# Side-chain edits in a minibinder against a DUF5618 domain-containing protein

The target was a DUF5618 domain-containing protein from Candidatus Nephrothrix sp. EaCA.

Target sequence: MDIKTITDNYLEAVRYMENAKDMLKNKARKVNGVYQDKKYVRMACAIAYLAALLATETYLACKGKPIPNRKDRRNNIDDYKRELAKADRKMLSHLHGVWNYLHCDGYYRGLAVAKGIQTGMECAECLINAIRPAGEEALVTKI

Starting binder sequence: SFAEDIKKLLDALEKNDPIAFLIAFMQAFEQGNKKELKKFVEEKKKQGPDDEFEFIFELMMDILEEDEQ

In silico complex, binder last:
Amino acid sequence: MDIKTITDNYLEAVRYMENAKDMLKNKARKVNGVYQDKKYVRMACAIAYLAALLATETYLACKGKPIPNRKDRRNNIDDYKRELAKADRKMLSHLHGVWNYLHCDGYYRGLAVAKGIQTGMECAECLINAIRPAGEEALVTKI
Amino acid sequence: SFAEDIKKLLDALEKNDPIAFLIAFMQAFEQGNKKELKKFVEEKKKQGPDDEFEFIFELMMDILEEDEQ
């Protein structure tokens, strides 16, 4: 994968994360560590989850282990986990966090505890920062 | 305007960009054209979207239906 594609994917993942953070900050209305508007929590977590998947795909392609293109079915989280397990177990740990905190808790269940969402966002940012090109600023995890 | 919101949604579908689609949905949802937005999403969902869009369509329908209640 060439550097332009890596840079484009990194910047796209950053754009997704900034939109998710903006939504949590400006729309979800946090009171005493709990977001009050569940729909914005769900939307932000969905966006951040997809950003993390894009970063994971890019990371694996950079390692020569691209996720297989499946013509007959959707790629699912198990495909990402399986390939990361071969390539980098630290990054796999971050993907587990993304799955549990952003996809299961945040998106699917609408669990609005900010500490849990922040843990998932930090995991996503670890994955995204792993593809950061030289000269780009790292993502900040505060939400 | 709603017309501009629909144009953004159609452009995201044409480009196969589910994140741009969700962002445009959020903008349209916040502007209050929710019944028209629901009809649009229902129509596009019936057309059999790609996997990534299916995930996003499910979220959008859930949000639109919860808001009606």

Every structure and binding outcome described here was predicted by computation, and none was measured in an assay.

## E54T

The E54T mutant ranked about level with its parent sequence, the starting design, and was not carried forward. In helix 4 of the binder, E54 had made no stable contact with the target, and threonine only grazed target R74. Elsewhere, binder I19 gained packing against target R15, while binder F55 lost contact with target H103 and formed a backbone hydrogen bond to target Y107. The glutamate appeared dispensable.

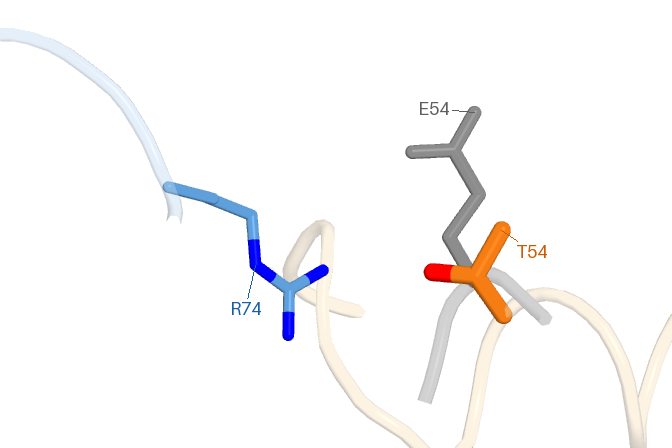
E54T beside target R74, with the old side chain in gray, the new one in orange and the target in blue. Throughout, dashed lines are the polar contacts of just the one model drawn; the discussion ignores those that don't recur across predictions.

## I56V

I56V, also in helix 4, was predicted to bind more weakly and was discarded. Isoleucine had rested against target L50, whereas valine kept no consistent contact. Valine is shorter by one carbon, which probably left this hydrophobic partner out of reach.

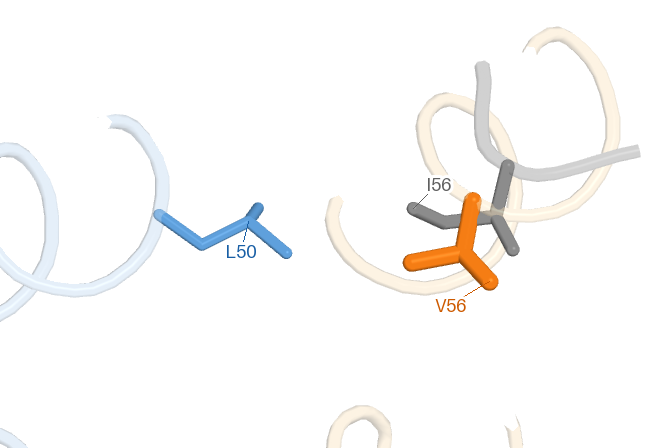
The I56V edit with target L50.

## I63H

The helix 4 edit I63H ranked far worse than the parent sequence. Isoleucine had packed against target K39 and M43, and the mutant could not be placed reliably on the target. A polar imidazole ring may be a poor partner for methionine and the hydrocarbon stem of lysine. I63 was retained.

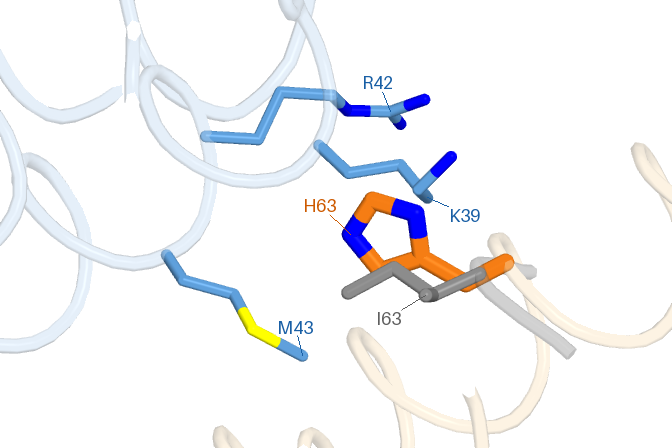
I63H alongside target K39, R42 and M43.

## L59Y

L59Y was expected to reduce affinity and was set aside. From helix 4, leucine had lain against target R42, M43 and Y107. With tyrosine the binding geometry was uncertain, suggesting that a larger, rigid ring bearing a hydroxyl was hard to accommodate among these side chains.

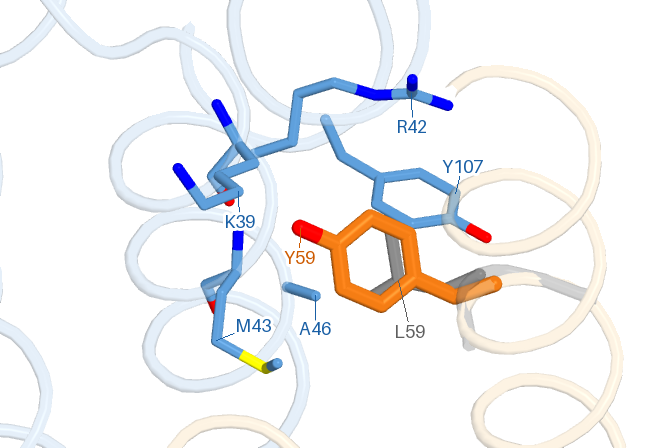
L59Y among target K39, R42, M43, A46 and Y107.

## I19M

In helix 2, I19M ranked worse, leaving the parent sequence unchanged. Isoleucine had contacted target Y16; methionine kept that contact and also reached target E12, L50 and A51. The wider reach did not explain the decline, although ordering a flexible methionine can carry an entropic cost.

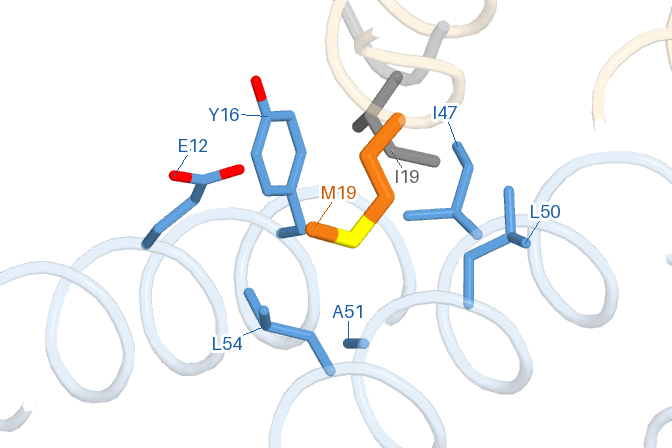
I19M with target residues including E12, Y16, L50 and A51.

## I19W

I19W was predicted to be damaging and was not kept. The packing of isoleucine against target Y16 gave way to a complex with no dependable arrangement. The indole may have been too bulky for the space beside the target helices.

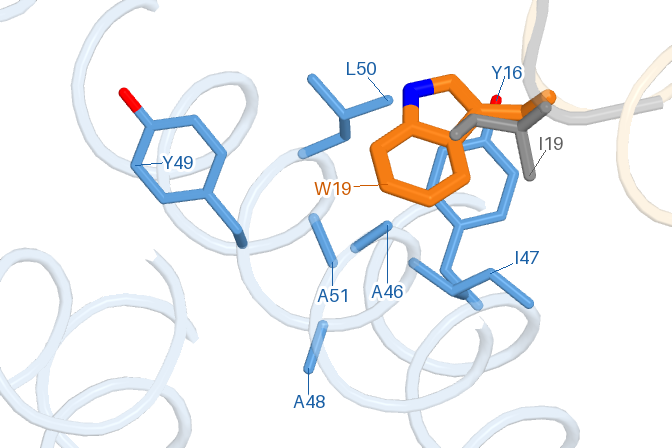
I19W laid onto the parent's pose, with target residues including Y16, I47 and L50.

## D51S

D51S, in helix 4, was predicted to be tolerated, with no clear gain, so the parent sequence stood. Aspartate had formed a hydrogen bond to the backbone of R74 in a target loop, whereas serine simply rested against that residue. The bond apparently added little, as often happens where water can compete for polar groups.

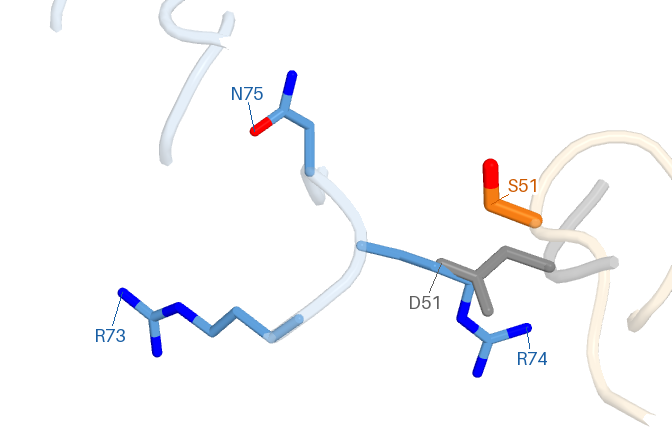
D51S beside target R73, R74 and N75.

## L59H

The L59H mutant was predicted to bind far more weakly and was rejected. Leucine's contacts with target R42, M43 and Y107 were replaced by no well-defined interface. Histidine probably matched the site in neither shape nor polarity, since burying its ring nitrogens is costly without hydrogen-bond partners.

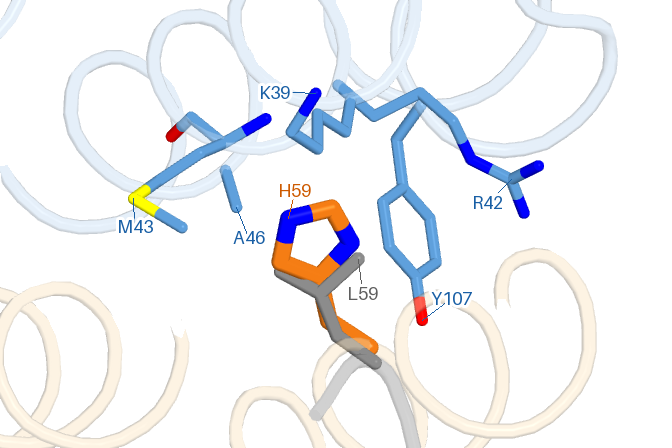
L59H with target K39, R42, M43, A46 and Y107.

## E30F

E30F, in helix 2, ranked far below the parent sequence and was dropped. Glutamate had made a salt bridge with target K27 and a hydrogen bond to target Y40. A phenyl ring can supply neither, which plausibly explained why no convincing bound structure emerged.

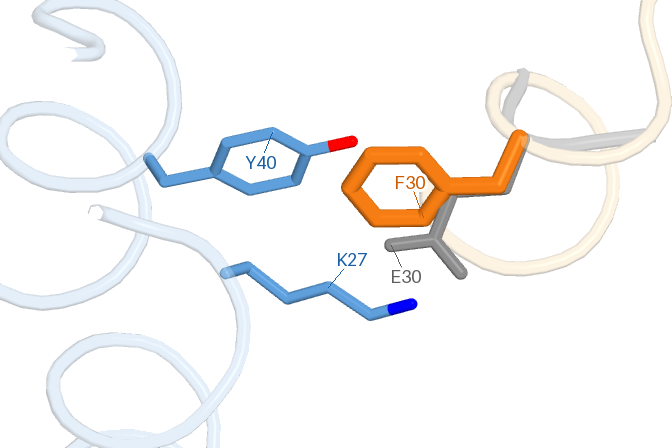
E30F superimposed on the parent's pose, with target K27 and Y40.

## E30K

The charge reversal E30K was expected to reduce affinity, and glutamate stayed. The mutant's position on the target was uncertain. Lysine could not preserve the salt bridge to target K27 and might have been repelled by it. It nevertheless cost less than phenylalanine, perhaps because a flexible, charged side chain can turn toward water.

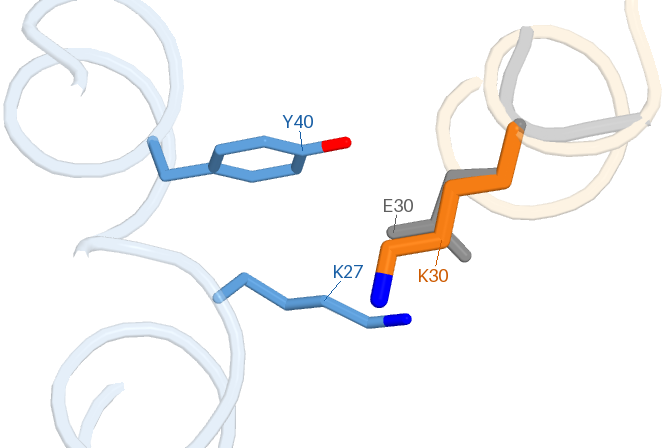
E30K overlaid on the parent's pose, beside target K27 and Y40.

## F55V

F55V ranked worse and was not adopted. The phenylalanine in helix 4 had spread across target A46, L50, H103 and Y107, and the valine mutant yielded no reliable complex. Valine is also hydrophobic, but was probably too small to cover so broad a patch.

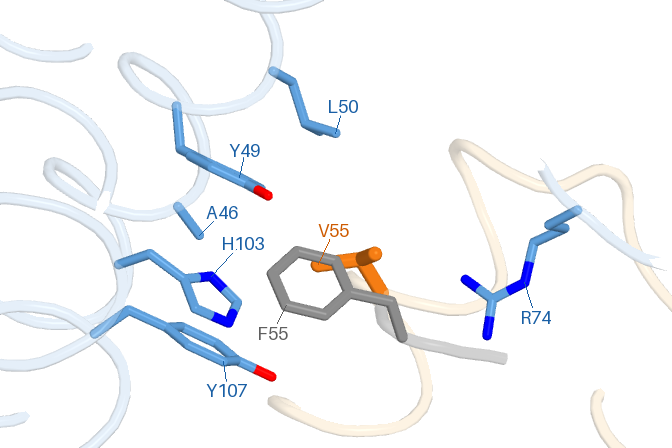
F55V with target residues including A46, L50, H103 and Y107.

## L59E

L59E was predicted to be severely damaging, and leucine was retained. Although leucine's partners included the positively charged target R42, the acidic mutant had no settled binding mode. The likely penalty was stripping water from a carboxylate beside target M43 and Y107, which a neighboring arginine need not repay.

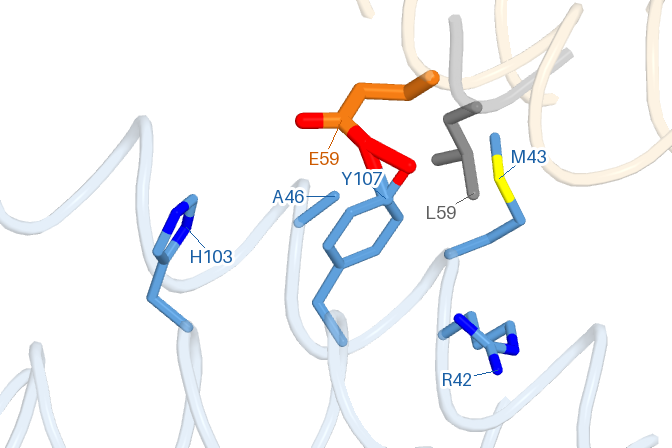
L59E among target R42, M43, A46, H103 and Y107.

## E30W

Much weaker binding was predicted for E30W, which was discarded. No trustworthy arrangement replaced the one in which glutamate engaged target K27 and Y40. As with phenylalanine, the result suggested that aromatic bulk could not substitute for a carboxylate at this polar site.

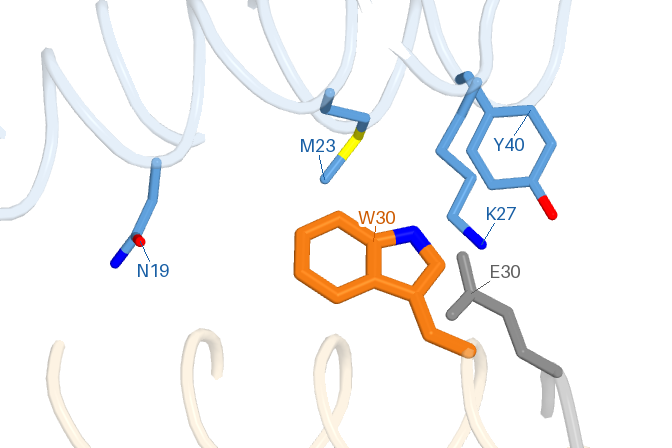
E30W near target N19, M23, K27 and Y40.

## D51G

D51G ranked about the same as the parent sequence, which remained in place. Glycine gave up the hydrogen bond to the backbone of target R74 and made only glancing contact there. Together with the serine mutant, this implied that the side chain at binder position 51 contributed little.

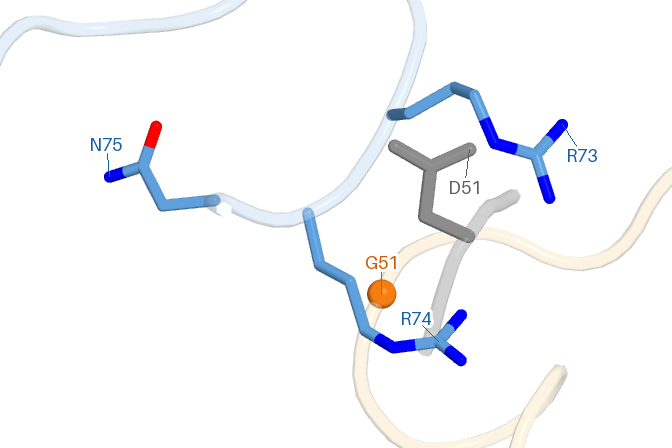
D51G next to target R73, R74 and N75.

## F55P

The F55P edit was predicted to weaken binding and was left behind. It removed the ring that had covered target A46, L50, H103 and Y107, and the mutant's placement was unresolved. Lost packing could account for both this result and that of valine; proline, lacking a backbone amide hydrogen, may also have disturbed helix 4.

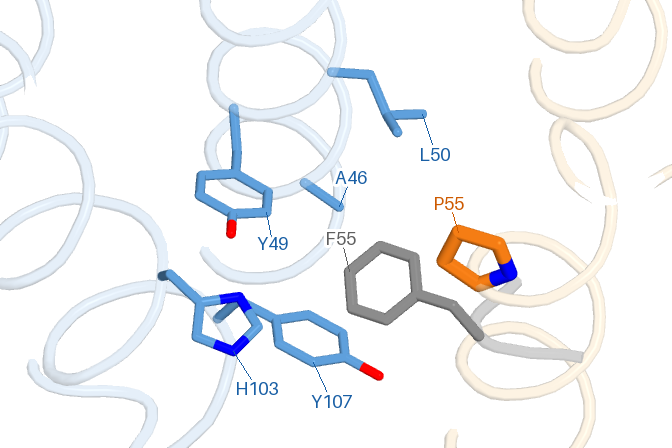
F55P with target A46, Y49, L50, H103 and Y107.

## I19L

I19L ranked far better and became the new parent sequence. Where isoleucine had contacted only target Y16, leucine packed against target R15, Y16, N19 and I47. The neighboring binder residue P18 gained contacts with target Y16 and L50, and binder F55 gained a backbone hydrogen bond to target Y107.

Leucine and isoleucine are isomers, so the gain pointed to shape. Moving the branch one carbon away from the backbone may have let this part of helix 2 seat more closely. The methionine and tryptophan results argued that extra reach or bulk alone was insufficient.

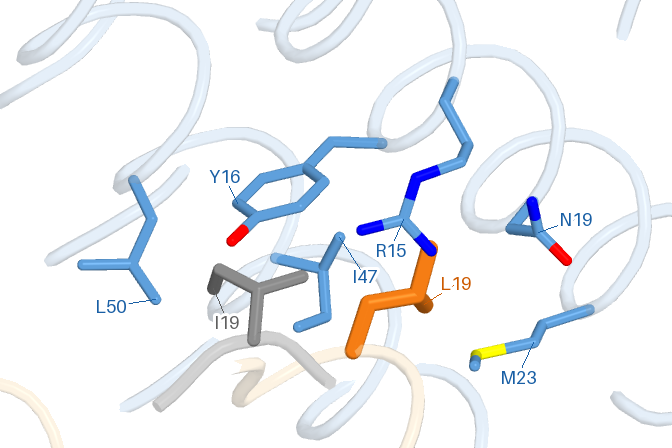
I19L with target residues including R15, Y16, N19 and I47.

## M26D

Added to the I19L parent sequence, the helix 2 edit M26D was expected to enhance affinity and was carried forward. Methionine had lain against target K39, Y40 and M43. Aspartate still packed against Y40 and M43, while forming salt bridges with target K27 and K39 and a hydrogen bond to Y40. Binder E30 lost its own hydrogen bond to that tyrosine, and binder F55 and I56 picked up contacts with target Y49 and L50, respectively. The lysines and tyrosine hydroxyl probably offered a short carboxylate enough partners to offset its loss of water.

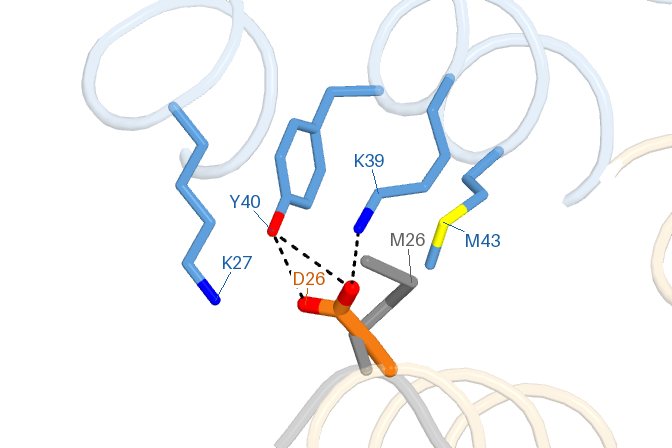
M26D among target K27, K39, Y40 and M43.

## L22F

L22F, in helix 2, ranked worse than the parent sequence carrying I19L and M26D, and was not kept. Phenylalanine preserved leucine's contacts with target M43 and I47 and added A46. However, binder F55 lost target Y49 and H103, binder L59 lost target M43, and binder D17 came close to the like-charged target E12. The larger ring seemed to gain local contact at the expense of helix 4 packing.

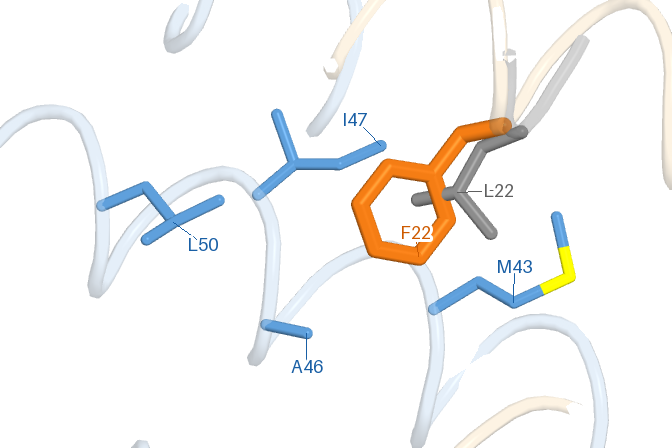
L22F beside target M43, A46, I47 and L50.

## L59V

L59V was predicted to be tolerated, ranking about level with the parent sequence without replacing it. Valine kept leucine's contact with target Y107 but exchanged R42 and M43 for A46. Binder D62 traded its salt bridge with target R42 for a hydrogen bond to Y107, and binder E54 gained a salt bridge with target R74. Meanwhile, binder P18 lost target Y16, and binder D17 approached the like charge of target E12. These shifts apparently balanced, suggesting that a smaller aliphatic residue could serve here.

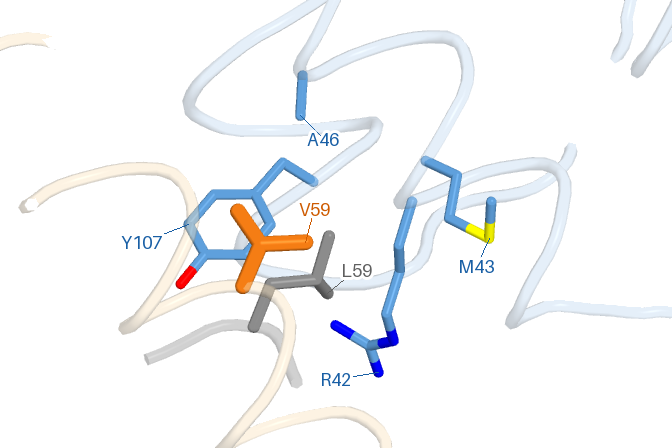
L59V with target R42, M43, A46 and Y107.

## The design carrying I19L and M26D

The best design overall combined I19L and M26D. It ranked far better than the starting binder, and its interface was predicted with confidence.

Final binder sequence: SFAEDIKKLLDALEKNDPLAFLIAFDQAFEQGNKKELKKFVEEKKKQGPDDEFEFIFELMMDILEEDEQ

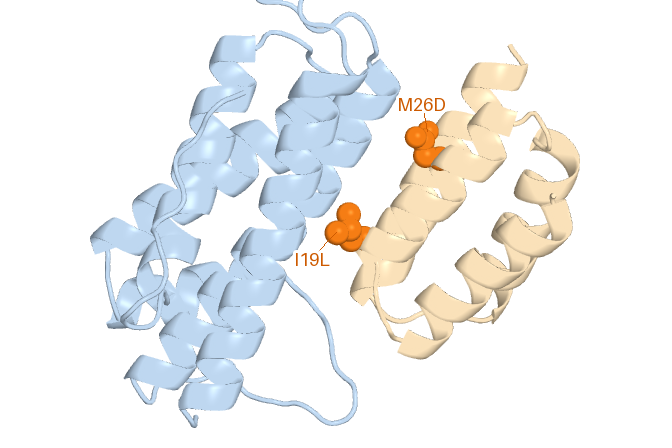
The whole final complex, with the target in pale blue, the binder in pale orange and the edited side chains L19 and D26 as orange spheres.

## What the target wanted from a binder

The predictions favored closely fitted hydrophobic side chains on binder helices 2 and 4. On helix 2, leucine was preferred at position 19, against target Y16 and I47, and at position 22, against target M43 and I47. On helix 4, the preferred residues were a broad aromatic ring at 55, isoleucine at 56 to reach target L50, and aliphatic side chains at 59 and 63. Either leucine or valine served at 59.

Acidic residues were favored where they met the target's basic side chains. In the final model, binder D26 paired with target K27 and K39, and binder E30 with K39. Binder D17 and D62 paired with target R15 and R42, respectively, although neither was tested by an edit. Binder positions 51 and 54, near the target's R74 loop, were indifferent to the replacements tried.

The predictions disfavored methionine or tryptophan at 19, phenylalanine at 22, smaller residues at 55 or 56, polar or charged groups at 59, histidine at 63, and aromatic or positive side chains at 30.